The target was a bacterial polymerase beta nucleotidyltransferase domain-containing protein.

Target sequence: MNKIIYLISTHINIFELFTEVYIFGSIVKNSEFPNDIDLLLVYEEYTKEIENEKNIIDEFLATLFKLEIDITLLSEKELMQTNFLEKISFNYQKLK

Starting nanobody, numbered sequentially rather than by an antibody scheme: QVQLQESGGGLVQAGGSLRLSCAASGSTISTANVGWYRQAPGKQREFVAISAISGIKYAGSVKGRFTISRDNAKNTVYLQMNSLEPEDTAVYYCNVAANMSAYWGQGTQVTVSA

Computed backbone of the complex, before any changes:
């Protein structure tokens, strides 16, 4: 198991307000030495709480990994409408 | 190496309070994520509270009853637990996470009797 994915999974509950969590990008394609961490966080309704949680998660992950953290936020509706997962060629791992 | 030592657990009646402490040595906590997790018998370890450097997050089941804090000068993390319920019975683990590493204490037992 990739150490970055393992450590995120150990702390998976930091994402409790999000209905789905995906990791994608270089870590999924080539896990040996990623330069950044790309996450997709899916929420039901956009709220100030979601915005605050994204900021806490960003800080938490940046402290844990010391890598560039790239977080994409989509609602469940936007996930379907944009075909985001298809656009990344289904090169992801679903964490939640 | 980082070492974490929890203390403050014990037996308490429902409605009571406890304060857990986690003394860290071998590295400073001022620039790390800190947190508390718990594991009841036969269940998976679950998140209780985390403190990033500026943000704090609680599990929904403890929000309003528990408070995480840290004292950087003492290199110590605290969990103040109020209004305890039997469902809070678990081994509580301190966590410190930074720089591709996560460290865990050995745990302290909290038992809440009805």
């Amino acid at each position: 198991m990739n150490k970055i994915i393992y450590l995120i999974s150990t702390h998976i509950n930091i994402f409790e307000l999000f209905t789905e969590v995906y990791i994608f990008g270089s870590i999924v394609k080539n896990s040996e030495f990623p330069n950044d961490i790309d996450l997709l966080l899916v929420y039901e309704e956009y709220t100030k709480e979601i915005e605050n949680e994204k900021n806490i998660i960003d800080e938490f992950l940046a402290t844990l990994f010391k890598l560039e953290i790239d977080i994409t936020l989509l609602s469940e509706k936007e996930l379907m409408q944009t075909n985001f997962l298809e656009k990344i060629s289904f090169n992801y791992q679903k964490l939640k | 190496q980082v070492q974490l030592q929890e203390s403050g657990g014990g037996l308490v009646q429902a409605g009571g309070s406890l304060r857990l402490s986690c003394a860290a040595s071998g590295s400073t906590i001022s620039t790390a994520n800190v947190g508390w997790y718990r594991q009841a018998p036969g269940k998976q370890r679950e998140f209780v509270a985390i403190s990033a450097i500026s943000g704090i997050k609680y599990a929904g089941s403890v929000k309003g009853r528990f408070t995480i804090s840290r004292d950087n000068a003492k290199n110590t993390v605290y969990l103040q637990m109020n209004s305890l319920e039997p469902e809070d019975t678990a081994v509580y683990y301190c966590n410190v996470a930074a720089n591709m590493s996560a460290y865990w204490g050995q745990g302290t037992q909290v038992t809440v009797s009805a």

All structures and effects on binding were computed, and none has been tested by experiment.

## Trial 1: Positions 53, 54 and 98

The binder received Ile53Lys and Ser54Lys in CDR2 and Ala98Asp in CDR3. Ser54 had hydrogen-bonded to target Glu59, while Ile53 had grazed target Glu59 and Thr63, and Ala98 target Thr63 and Leu64. In terms of predicted binding, this was a large step backward from the starting design, which remained the current lead. The variant could not be placed reliably on the target. Lysines might seem to suit a nearby glutamate, but any benefit was not evident in this combination.

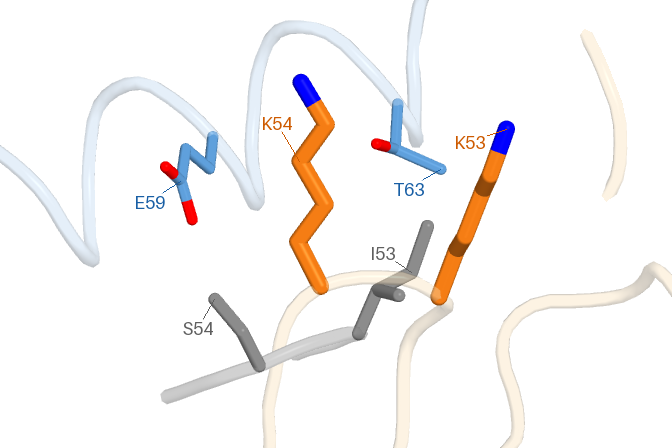
Ser54Lys and Ile53Lys near target Glu59 and Thr63, with old side chains in gray, new ones in orange and target residues in blue. Each close-up shows one of several predicted models, with close polar atoms joined by dashes; the discussion ignores those that don't recur across predictions.

## Trial 2: Positions 57, 58 and 98

Lys57Val and Tyr58Leu in CDR2 were combined with Ala98Gly. Lys57 had lain against target Ile14 and formed salt bridges with target Glu16 and Glu53, whereas Tyr58 had only brushed Glu16. With these applied, modeled binding was sharply reduced, and the lead was retained. No dependable binding geometry emerged. Valine cannot pair with acidic groups, so the loss of lysine was a plausible cause, though it was not tested alone.

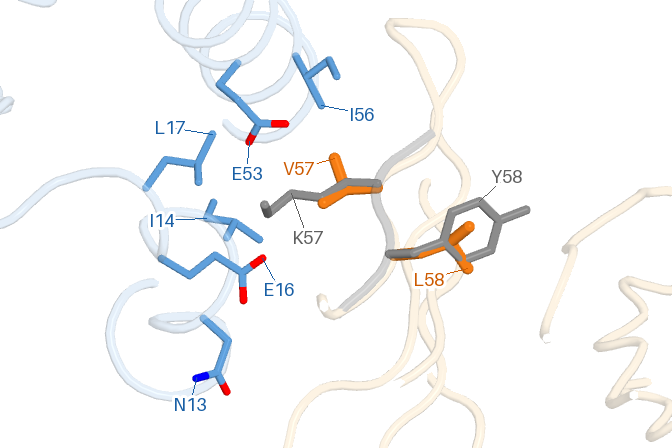
Lys57Val and Tyr58Leu, overlaid on the lead's pose, near target Ile14, Glu16 and Glu53.

## Trial 3: Positions 33 and 98

Asn33Ala in CDR1 was paired with Ala98Asp. Asn33 had rested on target Phe60 and Thr63 and hydrogen-bonded to the Phe60 backbone. The prediction was for much weaker binding than the current lead, and the pair was dropped. The modeled complex was too uncertain to interpret. A carboxylate beside hydrophobic target Leu64 may have been costly, but the two effects could not be separated.

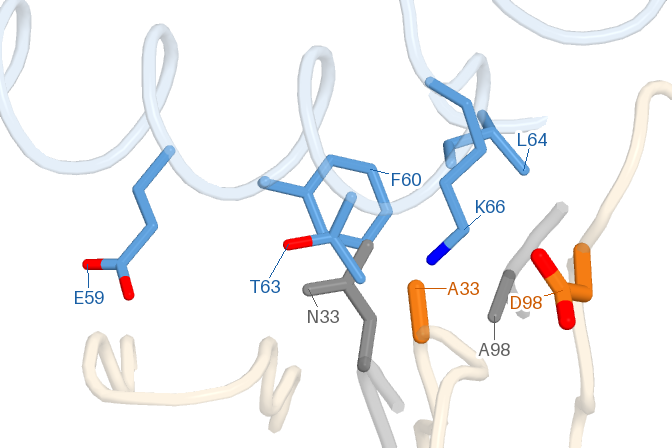
Asn33Ala and Ala98Asp near target Phe60, Thr63 and Leu64.

## Trial 4: Positions 56 and 98

Ile56Phe in CDR2 accompanied Ala98Thr. Binder Ile56 had made only glancing contact with the target's own Ile56, as had Ala98 with target Thr63 and Leu64. In summary, the pair was a major predicted setback and was discarded. No credible pose was found. Both substitutions added bulk, so crowding was possible, although no contacts were available to confirm it.

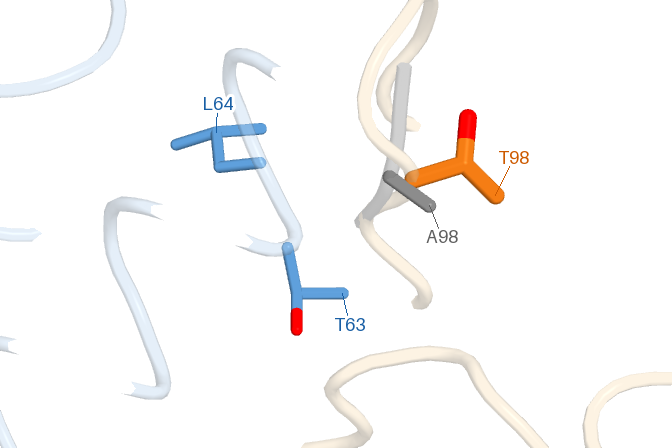
Ala98Thr, overlaid on the lead's pose, near target Thr63 and Leu64.

## Trial 5: Position 95

Asn95His replaced a CDR3 residue that had hydrogen-bonded to target His11. Predicted affinity fell steeply relative to the current lead, which was kept. This substitution alone left the binder without a well-defined position on the target. Histidine can also form hydrogen bonds, but its larger, rigid ring may not have fitted beside His11.

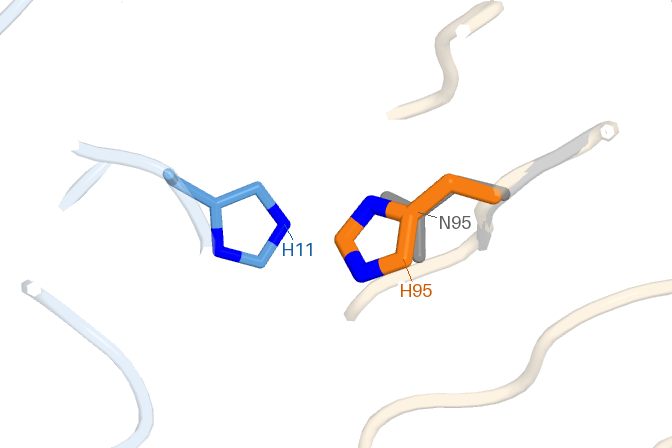
Asn95His, overlaid on the lead's pose, near target His11.

## Trial 6: Position 33

Asn33Leu exchanged the amide that met target Phe60 and Thr63 for a hydrophobic side chain. The substitution weakened the modeled interaction and was not adopted. Leu33 contacted target Ile14 and Phe60 but lacked the hydrogen bond. Binder Ile53 gained contact with target Glu59, and Ser54 with target Asn55, while binder Gly55 and Asn99 lost backbone hydrogen bonds to target Glu59 and Leu64, respectively. Accommodating leucine apparently shifted the neighboring loops.

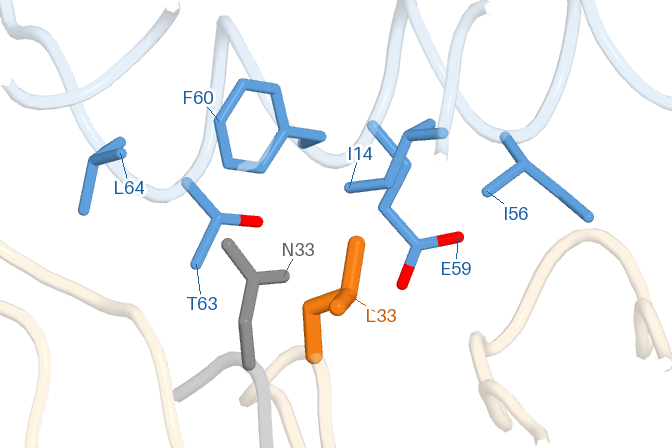
Asn33Leu near target Ile14, Phe60 and Thr63.

## Trial 7: Positions 59, 98 and 101

Ala59Ile in CDR2 was introduced with Ala98Leu and Ser101Arg in CDR3. Ala59 had no persistent target contact, while Ala98 had skimmed target Thr63 and Leu64, and Ser101 target Leu7 and Leu64. For predicted binding, the set was a long step backward, leaving the lead unchanged. Its placement on the target was unresolved. Larger side chains may have crowded CDR3, but no single cause could be identified.

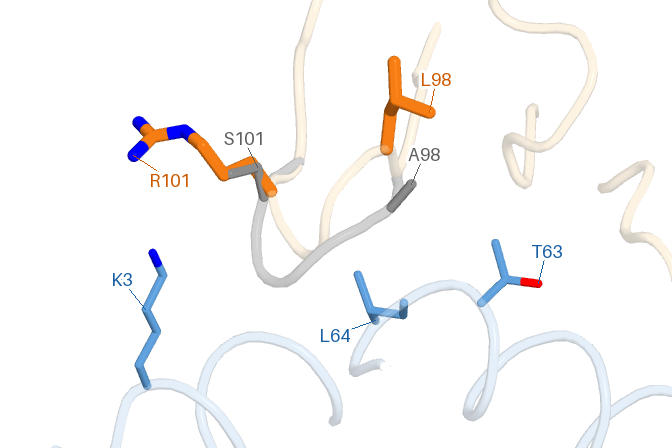
Ser101Arg and Ala98Leu, overlaid on the lead's pose, near target Lys3, Thr63 and Leu64.

## Trial 8: Positions 59, 101 and 102

Ala59Lys and Ser101Asn were joined by Ala102Gly in CDR3. Of the original residues, Ser101 had lightly touched target Leu7 and Leu64, and Ala102 target Leu7 and His11. With these in place, binding was expected to be greatly reduced, and none was kept. No trustworthy complex was obtained, and the sparse original contacts did not explain the loss.

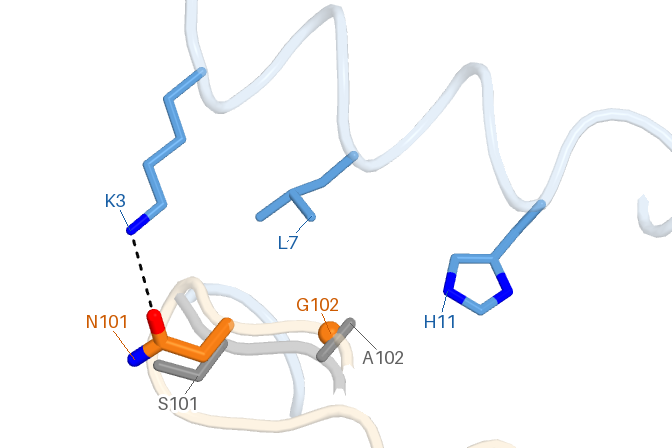
Ser101Asn and Ala102Gly near target Lys3, Leu7 and His11.

## Trial 9: Position 55

Gly55Asn added a side chain at a CDR2 position whose backbone had hydrogen-bonded to target Glu59. The prediction was for improved binding, and this variant became the current lead. Binder Asn55 preserved the backbone bond, added a side-chain hydrogen bond to Glu59 and settled against target Ile56. A hydrogen-bond donor suits a carboxylate, which probably accounted for the gain.

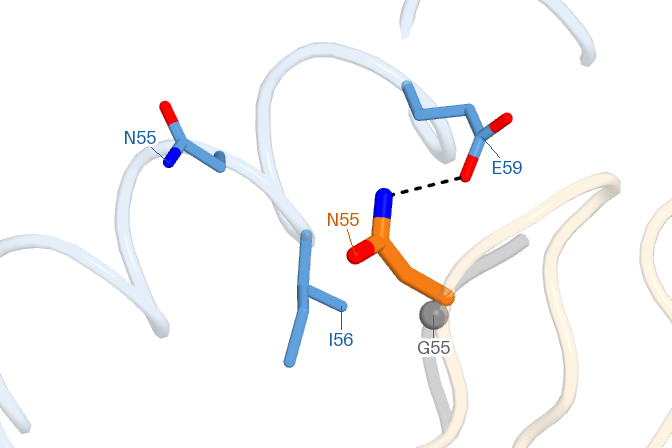
Binder Gly55Asn near target Asn55, Ile56 and Glu59.

## Trial 10: Positions 97 and 101

Ala97Leu and Ser101Gly both altered CDR3. Ala97 had grazed target His11, Thr63 and Leu64, and Ser101 target Lys3, Leu7 and Leu64. Overall, this was a large computed setback, so the Gly55Asn lead stood. Leu97 pressed against target His11 and Phe60, and Gly101 only brushed target Leu7, while binder Asn99 lost its backbone hydrogen bond to target Thr63. Added bulk or flexibility may have displaced the loop.

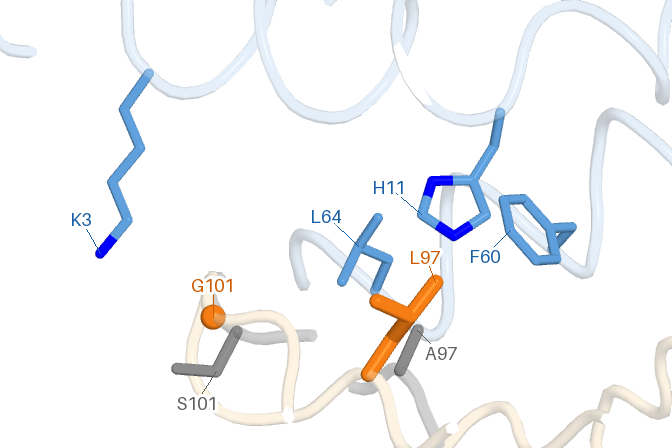
Ala97Leu and Ser101Gly near target Lys3, His11, Phe60 and Leu64.

## Trial 11: Positions 33 and 98

Asn33Ile was combined with Ala98Ile, replacing the hydrogen-bond partner of target Phe60 and the alanine bordering target Thr63 and Leu64. Modeled affinity decreased relative to the current lead, and the pair was set aside. Ile33 lay against target Phe60, Thr63 and Leu64, while Ile98 scarcely reached Leu64. Despite gains elsewhere, including a hydrogen bond from binder Tyr37 to the target Thr10 backbone, binder Asn99 lost its bond to Thr63. As with Asn33Leu, branched hydrophobic bulk may have disturbed the CDR3 backbone pairing.

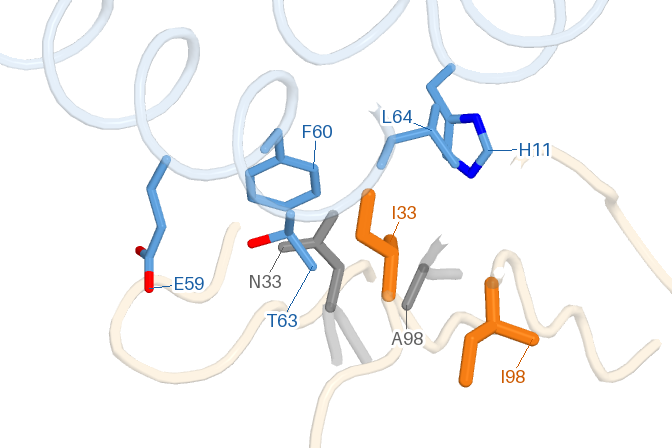
Asn33Ile and Ala98Ile near target Phe60, Thr63 and Leu64.

## Trial 12: Positions 33, 52 and 99

Asn33Ala was made with Ala52Leu in CDR2 and Asn99Asp in CDR3. Asn33 had engaged target Phe60 and Thr63, and Ala52 target Glu59. Asn99 had paired with the backbone of target Thr63 and Leu64 and rested against target Lys66. Together, the substitutions strengthened the predicted interaction, and all entered the current lead.

Asp99 formed a salt bridge with Lys66, and Leu52 spread across target Ile56, Glu59 and Phe60, while Ala33 made only light contact. Binder Ile53 gained a backbone hydrogen bond to Glu59 as Ser54 lost its side-chain bond. Charge pairing and fuller hydrophobic coverage were both plausible contributors. The acceptance of Ala33 also cast suspicion on Ala98Asp in trial 3.

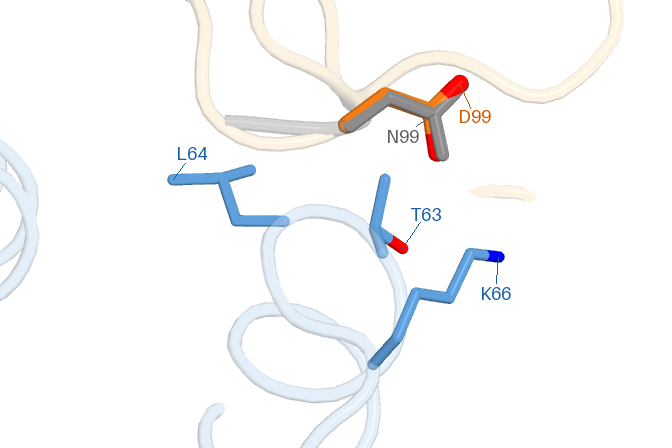
Asn99Asp near target Thr63, Leu64 and Lys66.

## Trial 13: Positions 58 and 102

Tyr58Ser was paired with Ala102Asp. Tyr58 had no lasting target contact in this lead, and Ala102 had skimmed target Leu7 and His11. In terms of predicted binding, the pair was an improvement and was carried forward. Asp102 lay against both residues and hydrogen-bonded to His11, whereas Ser58 merely grazed target Glu16. Binder Tyr37 also bonded to His11, while Asn95 lost its bond there. A carboxylate is a good partner for histidine, so this rearrangement may have helped, though neither substitution was isolated.

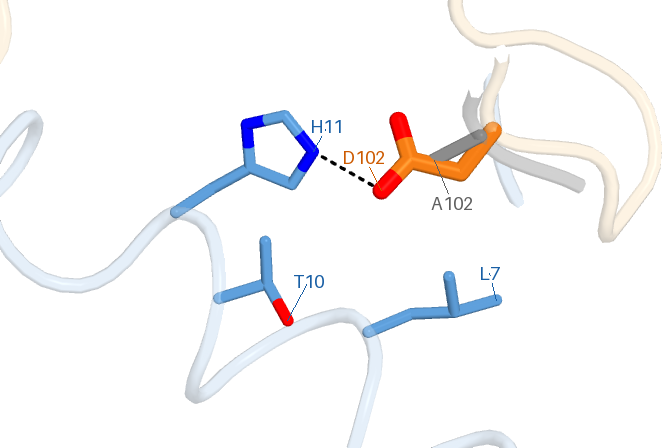
Ala102Asp near target Leu7, Thr10 and His11.

## Trial 14: Positions 50, 53 and 54

Ile50Phe, Ile53Leu and Ser54Asn all fell within CDR2. Ile50 had rested on target Phe60, and the backbones of Ile53 and Ser54 had hydrogen-bonded to target Glu59. With these applied, computed binding was strongly reduced, and the lead was retained. Phe50 reached target Ile14, Ile56 and Phe60, but both backbone bonds disappeared and binder Leu52 lost contact with target Ile56. The aromatic ring, the altered loop residues or both may have pulled CDR2 away from Glu59.

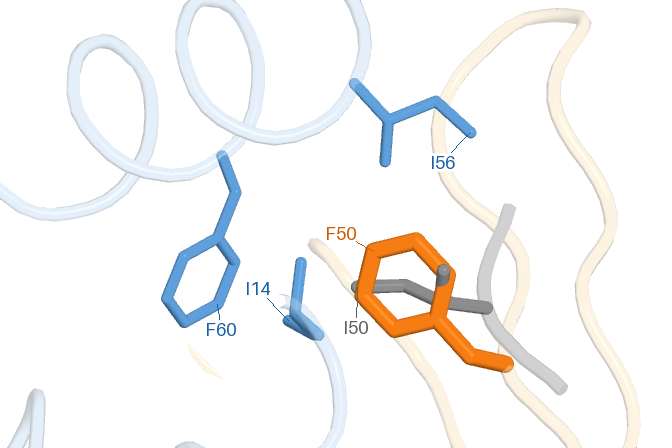
Ile50Phe near target Ile14, Ile56 and Phe60.

## Trial 15: Position 101

Ser101Ala removed the hydroxyl from a residue in marginal contact with target Leu64. Predicted binding was essentially unchanged, and the current lead kept its serine. Ala101 touched Leu64 just as lightly, suggesting that the hydroxyl contributed little.

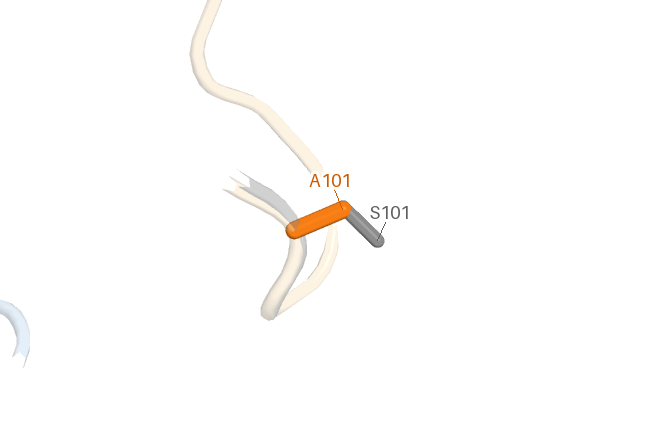
Ser101Ala, with no target residue close enough to be drawn.

## Trial 16: Positions 53 and 97

Ile53Ala accompanied Ala97Tyr. The Ile53 backbone had bonded to target Glu59, and Ala97 had lightly contacted target His11, Phe60, Thr63 and Leu64. In sum, the pair was a severe predicted setback and was not retained. Ala53 preserved the backbone bond and binder Ser54 regained its side-chain bond to Glu59. Tyr97 lay against Leu64, but binder Ala33 lost its packing with Phe60. Together with trial 10, this suggested limited room at position 97, although both trials included another substitution.

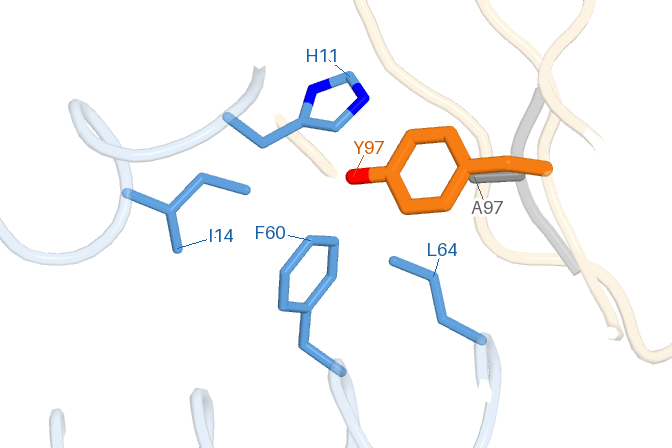
Ala97Tyr near target His11, Ile14, Phe60 and Leu64.

## Trial 17: Positions 53 and 55

Ile53Val was combined with Asn55Ser. Both original residues had hydrogen-bonded to target Glu59, and binder Asn55 had also contacted target Ile56. Predicted affinity was roughly maintained, so the lead was not replaced. Val53 kept its backbone bond. Ser55 kept a side-chain bond to Glu59 but lost the backbone bond and the Ile56 contact, while binder Ser54 gained a bond to Glu59. Small polar side chains thus appeared able to satisfy this glutamate in different arrangements.

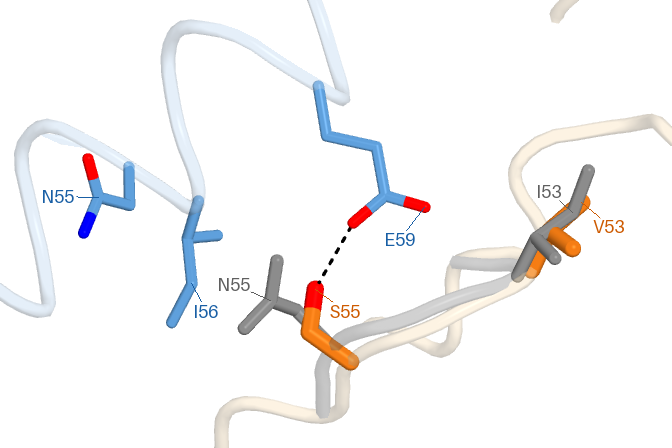
Binder Asn55Ser and Ile53Val near target Asn55, Ile56 and Glu59.

## The resulting design

The best design came from trial 13 and carried Asn33Ala, Ala52Leu, Gly55Asn, Tyr58Ser, Asn99Asp and Ala102Asp. It was predicted to bind far better than the starting nanobody, with a confidently modeled interface.

Final sequence: QVQLQESGGGLVQAGGSLRLSCAASGSTISTAAVGWYRQAPGKQREFVAISLISNIKSAGSVKGRFTISRDNAKNTVYLQMNSLEPEDTAVYYCNVAADMSDYWGQGTQVTVSA

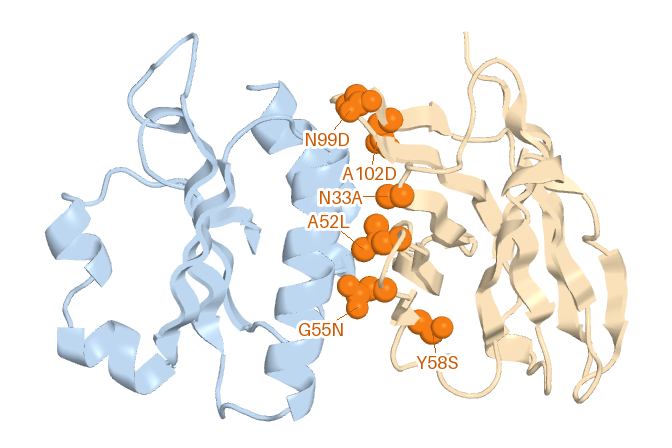
The final complex, with the target in pale blue, the binder in pale orange and the substituted side chains as orange spheres.

The predictions favored hydrophobic packing bordered by matched polar groups. Binder Ala33, Ile50 and Leu52 covered target Phe60, framework Phe47 met target Asn13 and Ile14, and Met100 lay against target Lys3, Ile4 and Phe65. Target Glu59 was best served by the CDR2 backbone at binder positions 53 to 55, with a small hydrogen-bond donor at 55. Binder Lys57 complemented target Glu16 and Glu53, and Asp99 complemented target Lys66. Target His11 was held by binder Asp102, Tyr37 and Trp104.

The models disfavored leucine or isoleucine at binder position 33, histidine at 95, and changes that disturbed the backbone bonds to target Glu59, Thr63 and Leu64 without compensation. They also favored keeping alanine at binder positions 97 and 98, although these were only ever changed in combination. Added hydrophobic contact was predicted to help only where the surrounding hydrogen-bond network remained largely intact.